Engineer: The target is a PRC-barrel domain containing protein from Bradyrhizobium erythrophlei, possibly just one domain of it: MSASSNGDKRGMNILRELHAAEQDLVGRTVVLTDGTAGTIDDVFLDDEHGLRISIRGHEGRWPISTVKHIES

The starting binder is an antibody Fv: VH: QVQLQESGPGLVKPSETLSLTCTVSGGSISGYNWSWIRQPPGKGLEWIGYIYYKGGANYNPSLKSRVTISVDTAKNQFSLNLNSVTAADTAVYYCAREEVLDRPSEGYAIVLDVWGQGTPVTVSS VL: DIVMTQSPLSLPVTPGEPASMSCRSSQSLSNEYVNSALDWYLQKPGQSPQLLIYLASNRASGVSDRFSGSGSGTNFTLKISRVEAEDVGVYYCMQFLERPLTFGPGTKVDIK

Where does it sit?

Analyst: Mostly across strands carrying target Gly27, Thr29, Val31, Ala37 and Thr39, with Asp41, Asp42, Arg56, Lys68, His69 and Glu71 supplying polar contacts. H: and L: mark the binder's heavy and light chains, each numbered sequentially, and unprefixed residues are the target's. All structures and outcomes here are model predictions, plausible but unconfirmed by experiment.

Engineer: Each round is compared with the parent, the best design so far. What do H:I110H, L:Y33H and L:L97Q do together?

Analyst: The variant ranks far lower and has no reliable pose. In the parent, H:Ile110 in CDR-H3 grazes Thr29 and Glu71, L:Tyr33 in CDR-L1 lies against Lys68 and His69 and hydrogen-bonds to the Lys68 backbone, and L:Leu97 makes no lasting contact. No single change can be blamed.

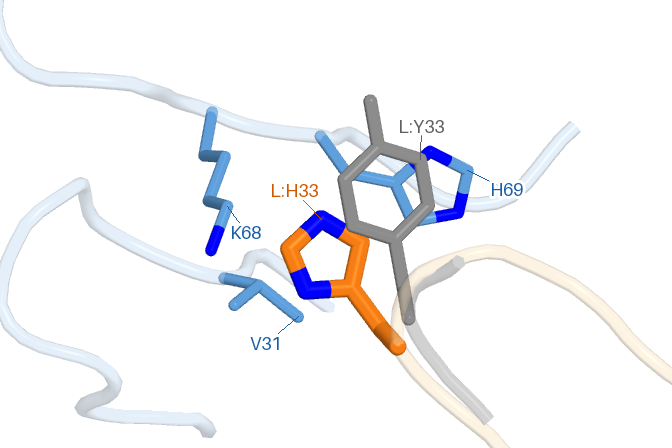
L:Y33H is laid onto the parent's pose near Val31, Lys68 and His69, with the old side chain gray, the new one orange and target residues blue. In every panel, a dashed line is a polar contact in that particular model; the text follows the consensus of the predictions, so the two can differ.

Engineer: What about L:Y33S?

Analyst: It is predicted to be neutral, so the parent stays. Serine gives up the Lys68 contacts but touches Val31 and His69, while neighboring L:Glu32 picks up packing and a backbone hydrogen bond with Lys68. That compensation may make the ring dispensable.

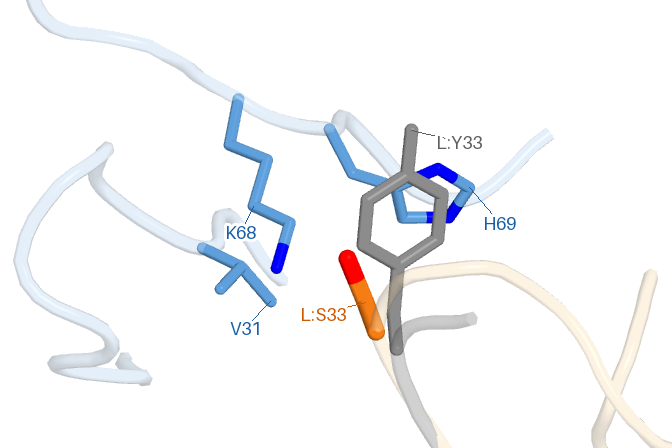
L:Y33S is shown with Val31, Lys68 and His69.

Engineer: And H:N33P, H:Y50W and H:D102N together?

Analyst: Predicted affinity increases, and all three enter the parent. In CDR-H1, H:Pro33 trades asparagine's hydrogen bond to the Gly27 backbone for packing against Thr39, still touching Gly27. In CDR-H2, H:Trp50 covers Gly27 as tyrosine did; glycine leaves a flat surface that suits rings. In CDR-H3, H:Asn102 keeps the Ala37 contact, reaches Thr36 and hydrogen-bonds to the Ala37 backbone. Its amide can donate a hydrogen bond, unlike aspartate's carboxylate, but the credit belongs to the set.

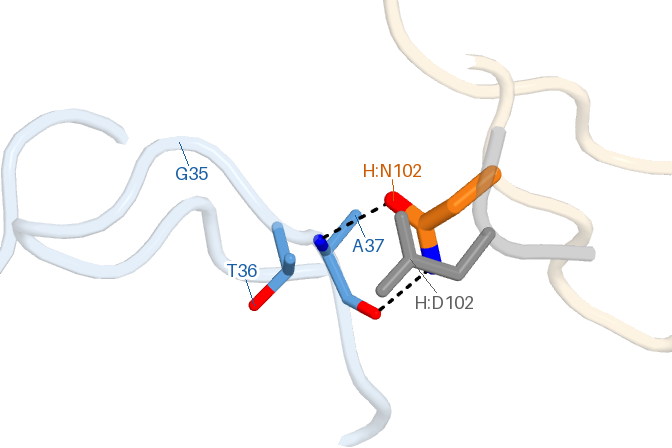
H:D102N is shown with Gly35, Thr36 and Ala37.

Engineer: How do H:Y32E, H:N102S and L:Y33N fare?

Analyst: They are predicted to be strongly deleterious. H:Glu32 replaces tyrosine's packing and hydrogen bond on Arg56 with a salt bridge. H:Ser102 bonds to the Gly35 and Ala37 backbones but leaves Thr36. L:Asn33 bonds to His69 but leaves Val31 and Lys68. H:Pro33 also slips off Gly27. The new polar links may not repay the lost packing, though the changes cannot be separated.

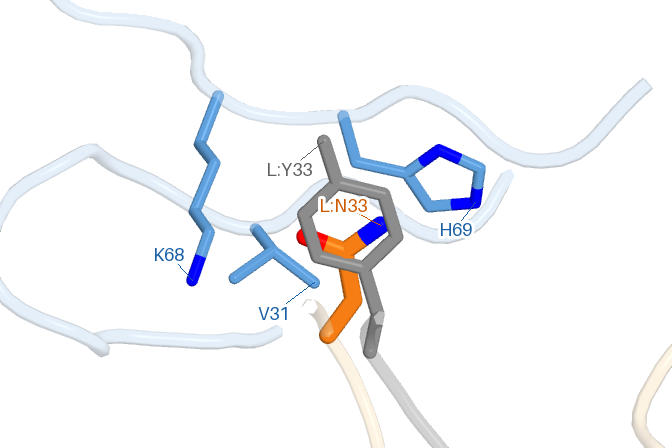
L:Y33N is shown with Val31, Lys68 and His69.

Engineer: What happens with H:K54Y?

Analyst: It ranks lower. The CDR-H2 lysine forms salt bridges with Asp41 and Asp42. Tyrosine rests against Glu22 and Val26 and hydrogen-bonds to Asp42 and the Asp41 backbone, but it is uncharged, and H:Tyr53 loses its bond to Asp41. This acidic patch probably prefers a positive partner.

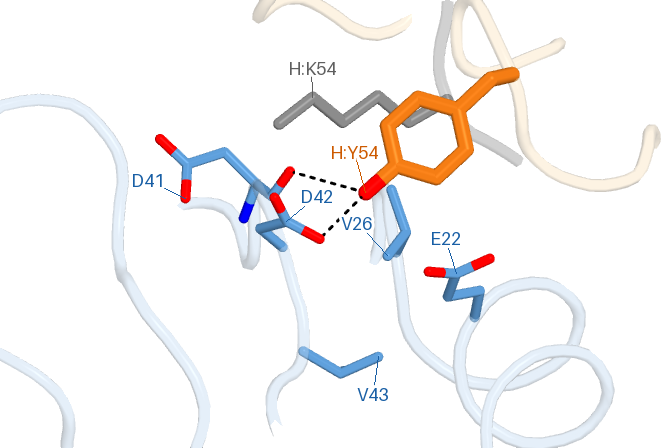
H:K54Y is shown with Glu22, Val26, Asp41, Asp42 and Val43.

Engineer: And H:I110E?

Analyst: Predicted affinity decreases sharply. Where isoleucine only brushed Thr29 and Glu71, glutamate puts a negative charge beside Glu71. H:Tyr108 gains contacts with Glu71, but H:Asn102 lets go of Ala37 and H:Lys54 loses its Asp41 salt bridge. Repulsion plausibly contributes to this wider disturbance.

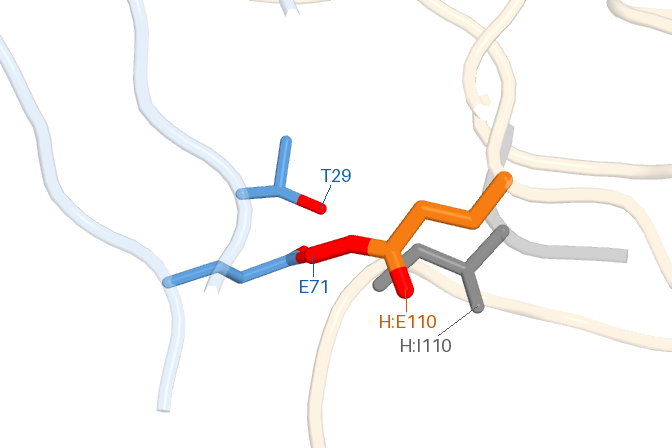
H:I110E is shown with Thr29 and Glu71.

Engineer: What does H:Y53W do?

Analyst: The change is predicted to impair binding. Tryptophan hydrogen-bonds to Asp41 just as tyrosine does from this CDR-H2 position, while H:Pro33 loses touch with Thr39. The larger ring may shift neighboring loops, but the contacts explain little.

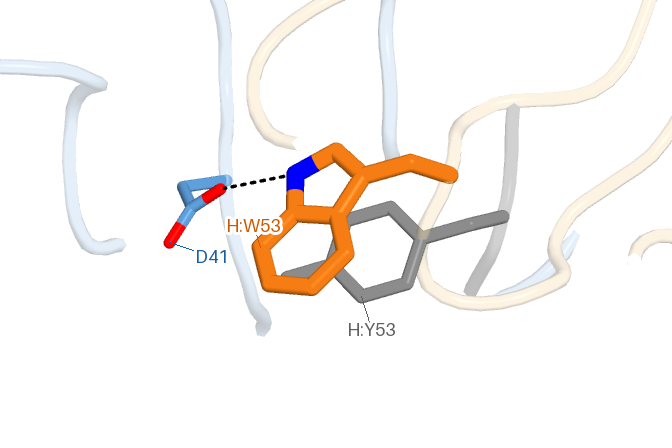
H:Y53W is shown with Asp41.

Engineer: How about H:G31E?

Analyst: This is predicted to be harmful. The CDR-H1 backbone still hydrogen-bonds to Arg56, but the glutamate adds no salt bridge. H:Pro33 loses Gly27, and H:Tyr53 its bond to Asp41. The loop may need glycine's flexibility, or an acid may be unwelcome near Asp41.

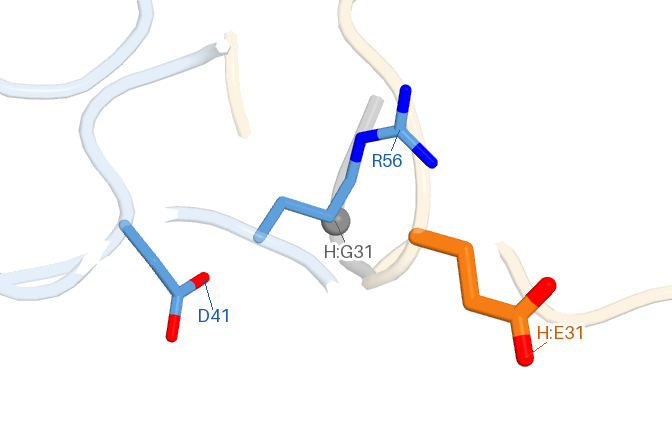
H:G31E is shown with Asp41 and Arg56.

Engineer: Take H:V100L, H:N102H and L:Y33L together.

Analyst: That design ranks much lower, and the model cannot place it with confidence. In the parent, H:Val100 sits against Thr29 and Ala37, H:Asn102 bonds to the Ala37 backbone, and L:Tyr33 spans Val31, Lys68 and His69. Larger CDR-H3 side chains might crowd the strands, but without a pose that is speculation.

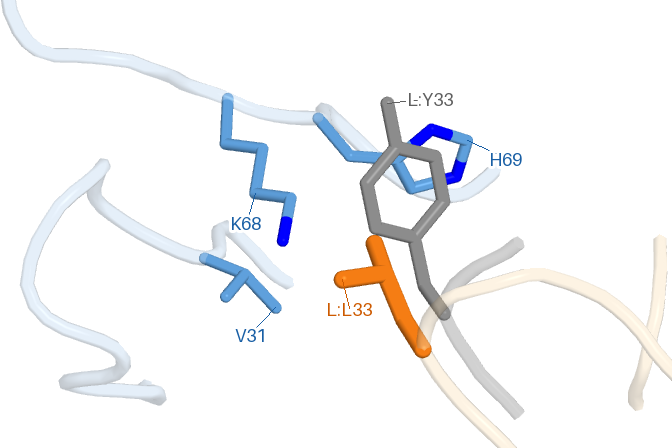
L:Y33L is shown with Val31, Lys68 and His69.

Engineer: What comes of H:A57T?

Analyst: It is predicted to improve binding and is carried forward. Alanine at this CDR-H2 position has no stable target contact, and threonine only skims Gln23. H:Lys54 gains a hydrogen bond to the Asp41 backbone. The branched side chain may steady the loop, so the benefit could be indirect.

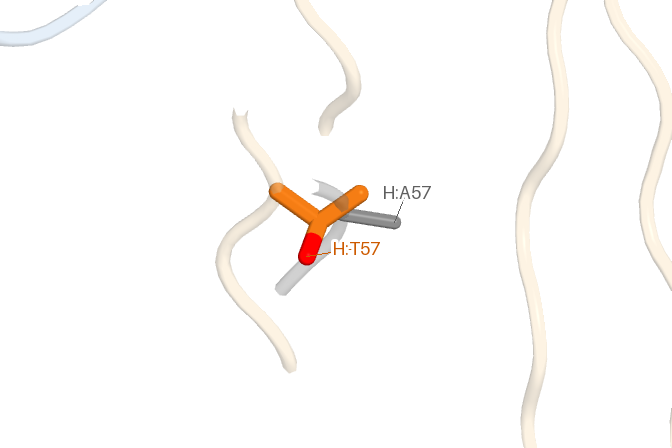
H:A57T is shown with no target residue close enough to be drawn.

Engineer: And H:Y32S?

Analyst: Predicted affinity decreases. The CDR-H1 tyrosine lies against Arg56, which serine hardly reaches, and H:Pro33 loses Gly27. Aromatic rings pair well with arginine's flat, charged end. The earlier glutamate variant also lacked this packing, although it carried other changes.

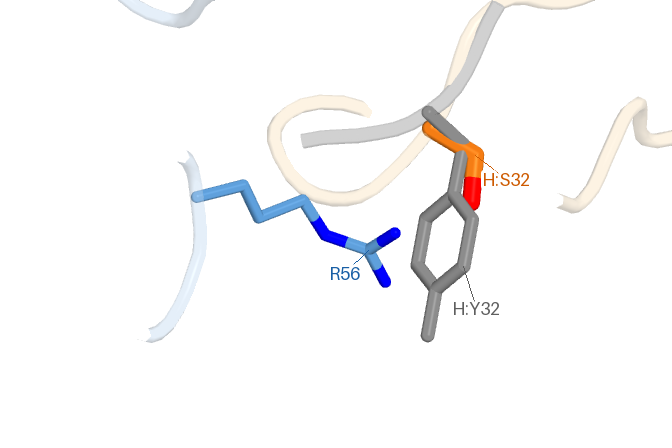
H:Y32S is shown with Arg56.

Engineer: What is the effect of H:E99Y?

Analyst: The prediction is that it is deleterious. The CDR-H3 glutamate forms a salt bridge with Arg56, whereas tyrosine finds no consistent partner. H:Tyr32 gains a hydrogen bond to Arg56 and H:Val100 reaches Gly38, but these apparently do not replace the charge pair.

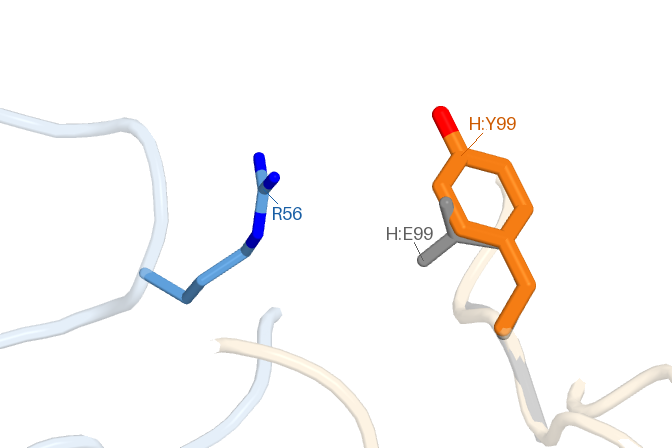
H:E99Y is shown with Arg56.

Engineer: How does H:Y52S compare?

Analyst: It ranks higher and becomes the parent. The CDR-H2 tyrosine covers Val26, Gly27, Thr39 and Asp41 and hydrogen-bonds to Asp41. Serine touches only Val26, bonding to its backbone. H:Tyr53 now leans on Val26 and switches its hydrogen bond to the Asp41 backbone, where H:Lys54 loses its own bond along with its packing on Asp41. H:Tyr32 also bonds to Arg56. Removing the ring may let the loop settle more comfortably, so broad contact need not mean a good fit.

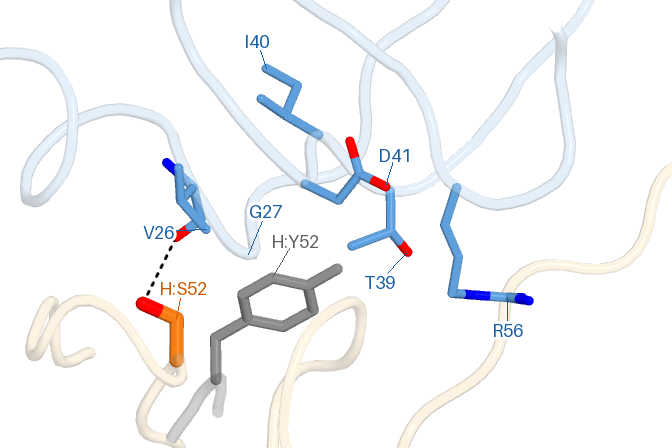
H:Y52S is shown with Val26, Gly27, Thr39, Ile40, Asp41 and Arg56.

Engineer: What does H:I110E do in this parent?

Analyst: It is predicted to be harmful here too, though less severely. Glutamate now hydrogen-bonds to Thr29, which isoleucine merely grazes. Both results fit the inference that an acid is costly in this spot near Glu71, even when it finds a partner.

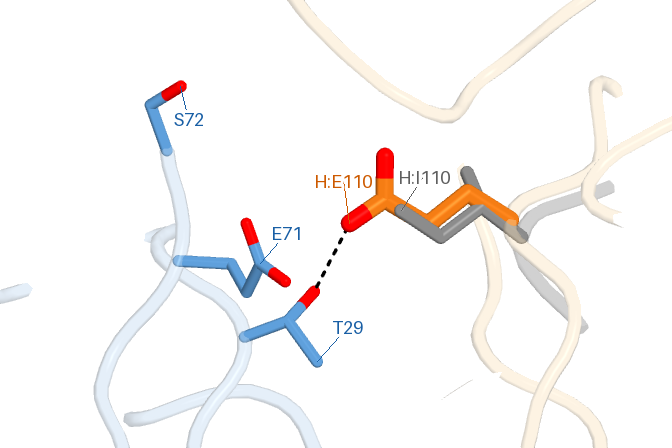
H:I110E is shown with Thr29, Glu71 and Ser72.

Engineer: And H:S30A, H:G55N and L:L38A together?

Analyst: The ranking is essentially unchanged, and they are not kept. H:30 in CDR-H1 and L:38 in CDR-L1 make no lasting target contact before or after. In CDR-H2, H:Asn55 brushes Gln23 as glycine did. H:Lys54 loses its Asp42 salt bridge without an evident net cost.

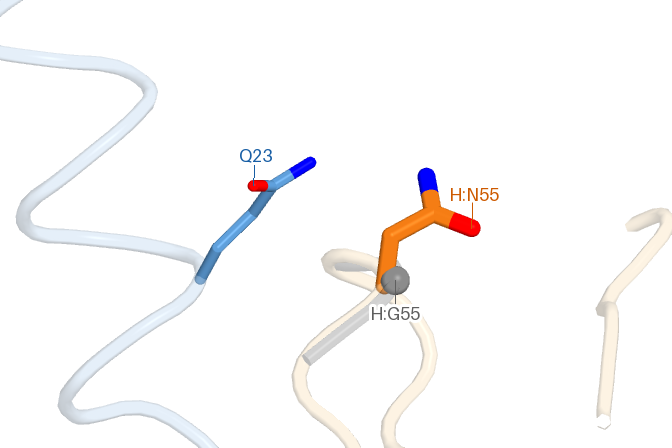
H:G55N is shown with Gln23.

Engineer: What about H:Y53S, H:N58S and H:V100G?

Analyst: Together they are predicted to impair binding severely. H:Ser53 loses the Asp41 backbone bond and scarcely reaches Val26. H:58 stays peripheral, near Arg28. H:Gly100 gains a backbone hydrogen bond to Thr39 but gives up valine's packing on Thr29, Ala37 and Gly38. H:Ser52 and H:Asn102 lose their backbone bonds too, and H:Tyr108 moves from Ala37 toward His69 and Glu71. Removing so much bulk probably unseats both loops, though no change is isolated.

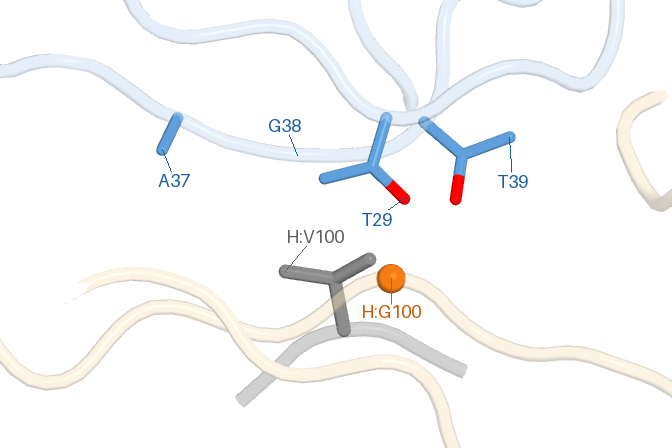
H:V100G is shown with Thr29, Ala37, Gly38 and Thr39.

Engineer: And H:G55N alone?

Analyst: It is predicted to be harmless but no improvement, so the parent stands. Asparagine rests against Gln23, which glycine only skims, while H:Lys54 again loses its Asp42 salt bridge. The gain and loss may cancel, or both may be minor.

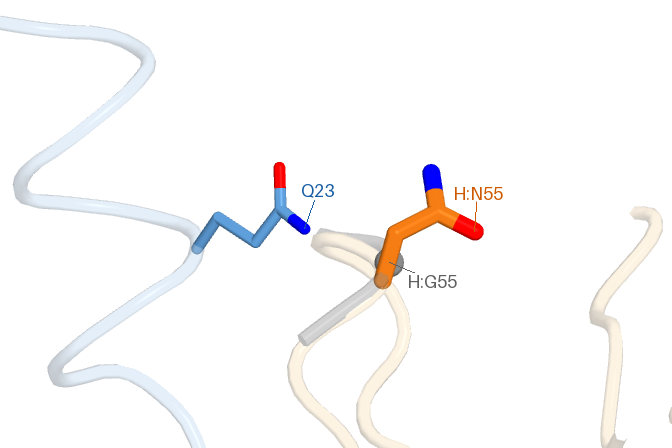
H:G55N is shown with Gln23.

Engineer: Which design is best overall?

Analyst: The one carrying H:N33P, H:Y50W, H:Y52S, H:A57T and H:D102N. It ranks far higher than the start, with moderate confidence in its predicted interface. Its sequence is: VH: QVQLQESGPGLVKPSETLSLTCTVSGGSISGYPWSWIRQPPGKGLEWIGWISYKGGTNYNPSLKSRVTISVDTAKNQFSLNLNSVTAADTAVYYCAREEVLNRPSEGYAIVLDVWGQGTPVTVSS VL: DIVMTQSPLSLPVTPGEPASMSCRSSQSLSNEYVNSALDWYLQKPGQSPQLLIYLASNRASGVSDRFSGSGSGTNFTLKISRVEAEDVGVYYCMQFLERPLTFGPGTKVDIK

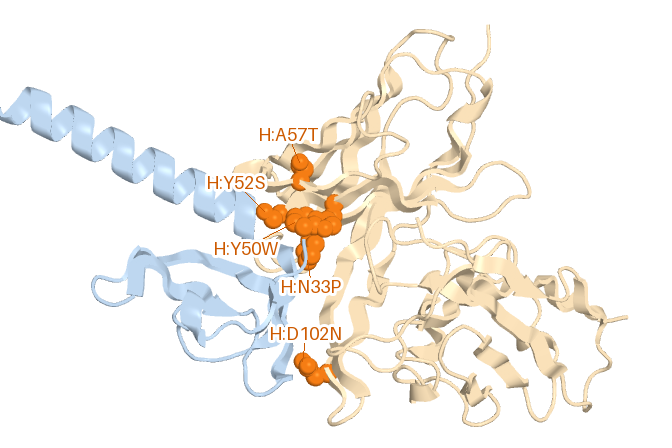
The whole final complex shows the target in pale blue, the binder in pale orange and side chains that differ from the start as orange spheres.

Engineer: What does this target want from a binder?

Analyst: At Arg56, the predictions favor an acid at H:99, an aromatic ring at H:32 and glycine at H:31. At the acidic patch they favor a positive charge at H:54, which pairs with Glu22 and Asp42 in the best design. Beside it, they prefer a small hydrogen-bonding residue at H:52 for the Val26 backbone, tyrosine over tryptophan at H:53, and threonine over alanine at H:57.

Across the strands, the favored design has H:Pro33 and H:Trp50 over Gly27, H:Val100 and H:Tyr108 against Thr29 and Ala37, and a neutral amide at H:102 bonding to the Ala37 backbone, though none of these is tested alone. L:Arg99 pairs with Glu71, also untested, while L:33 tolerates serine and H:55 asparagine.

The predictions argue against glutamate at H:110 or H:31, against trading the charges at H:54 and H:99 for tyrosine, and against shrinking H:32. A new hydrogen bond does not by itself mark an improvement here; the fit of the surrounding loops seems to matter as well.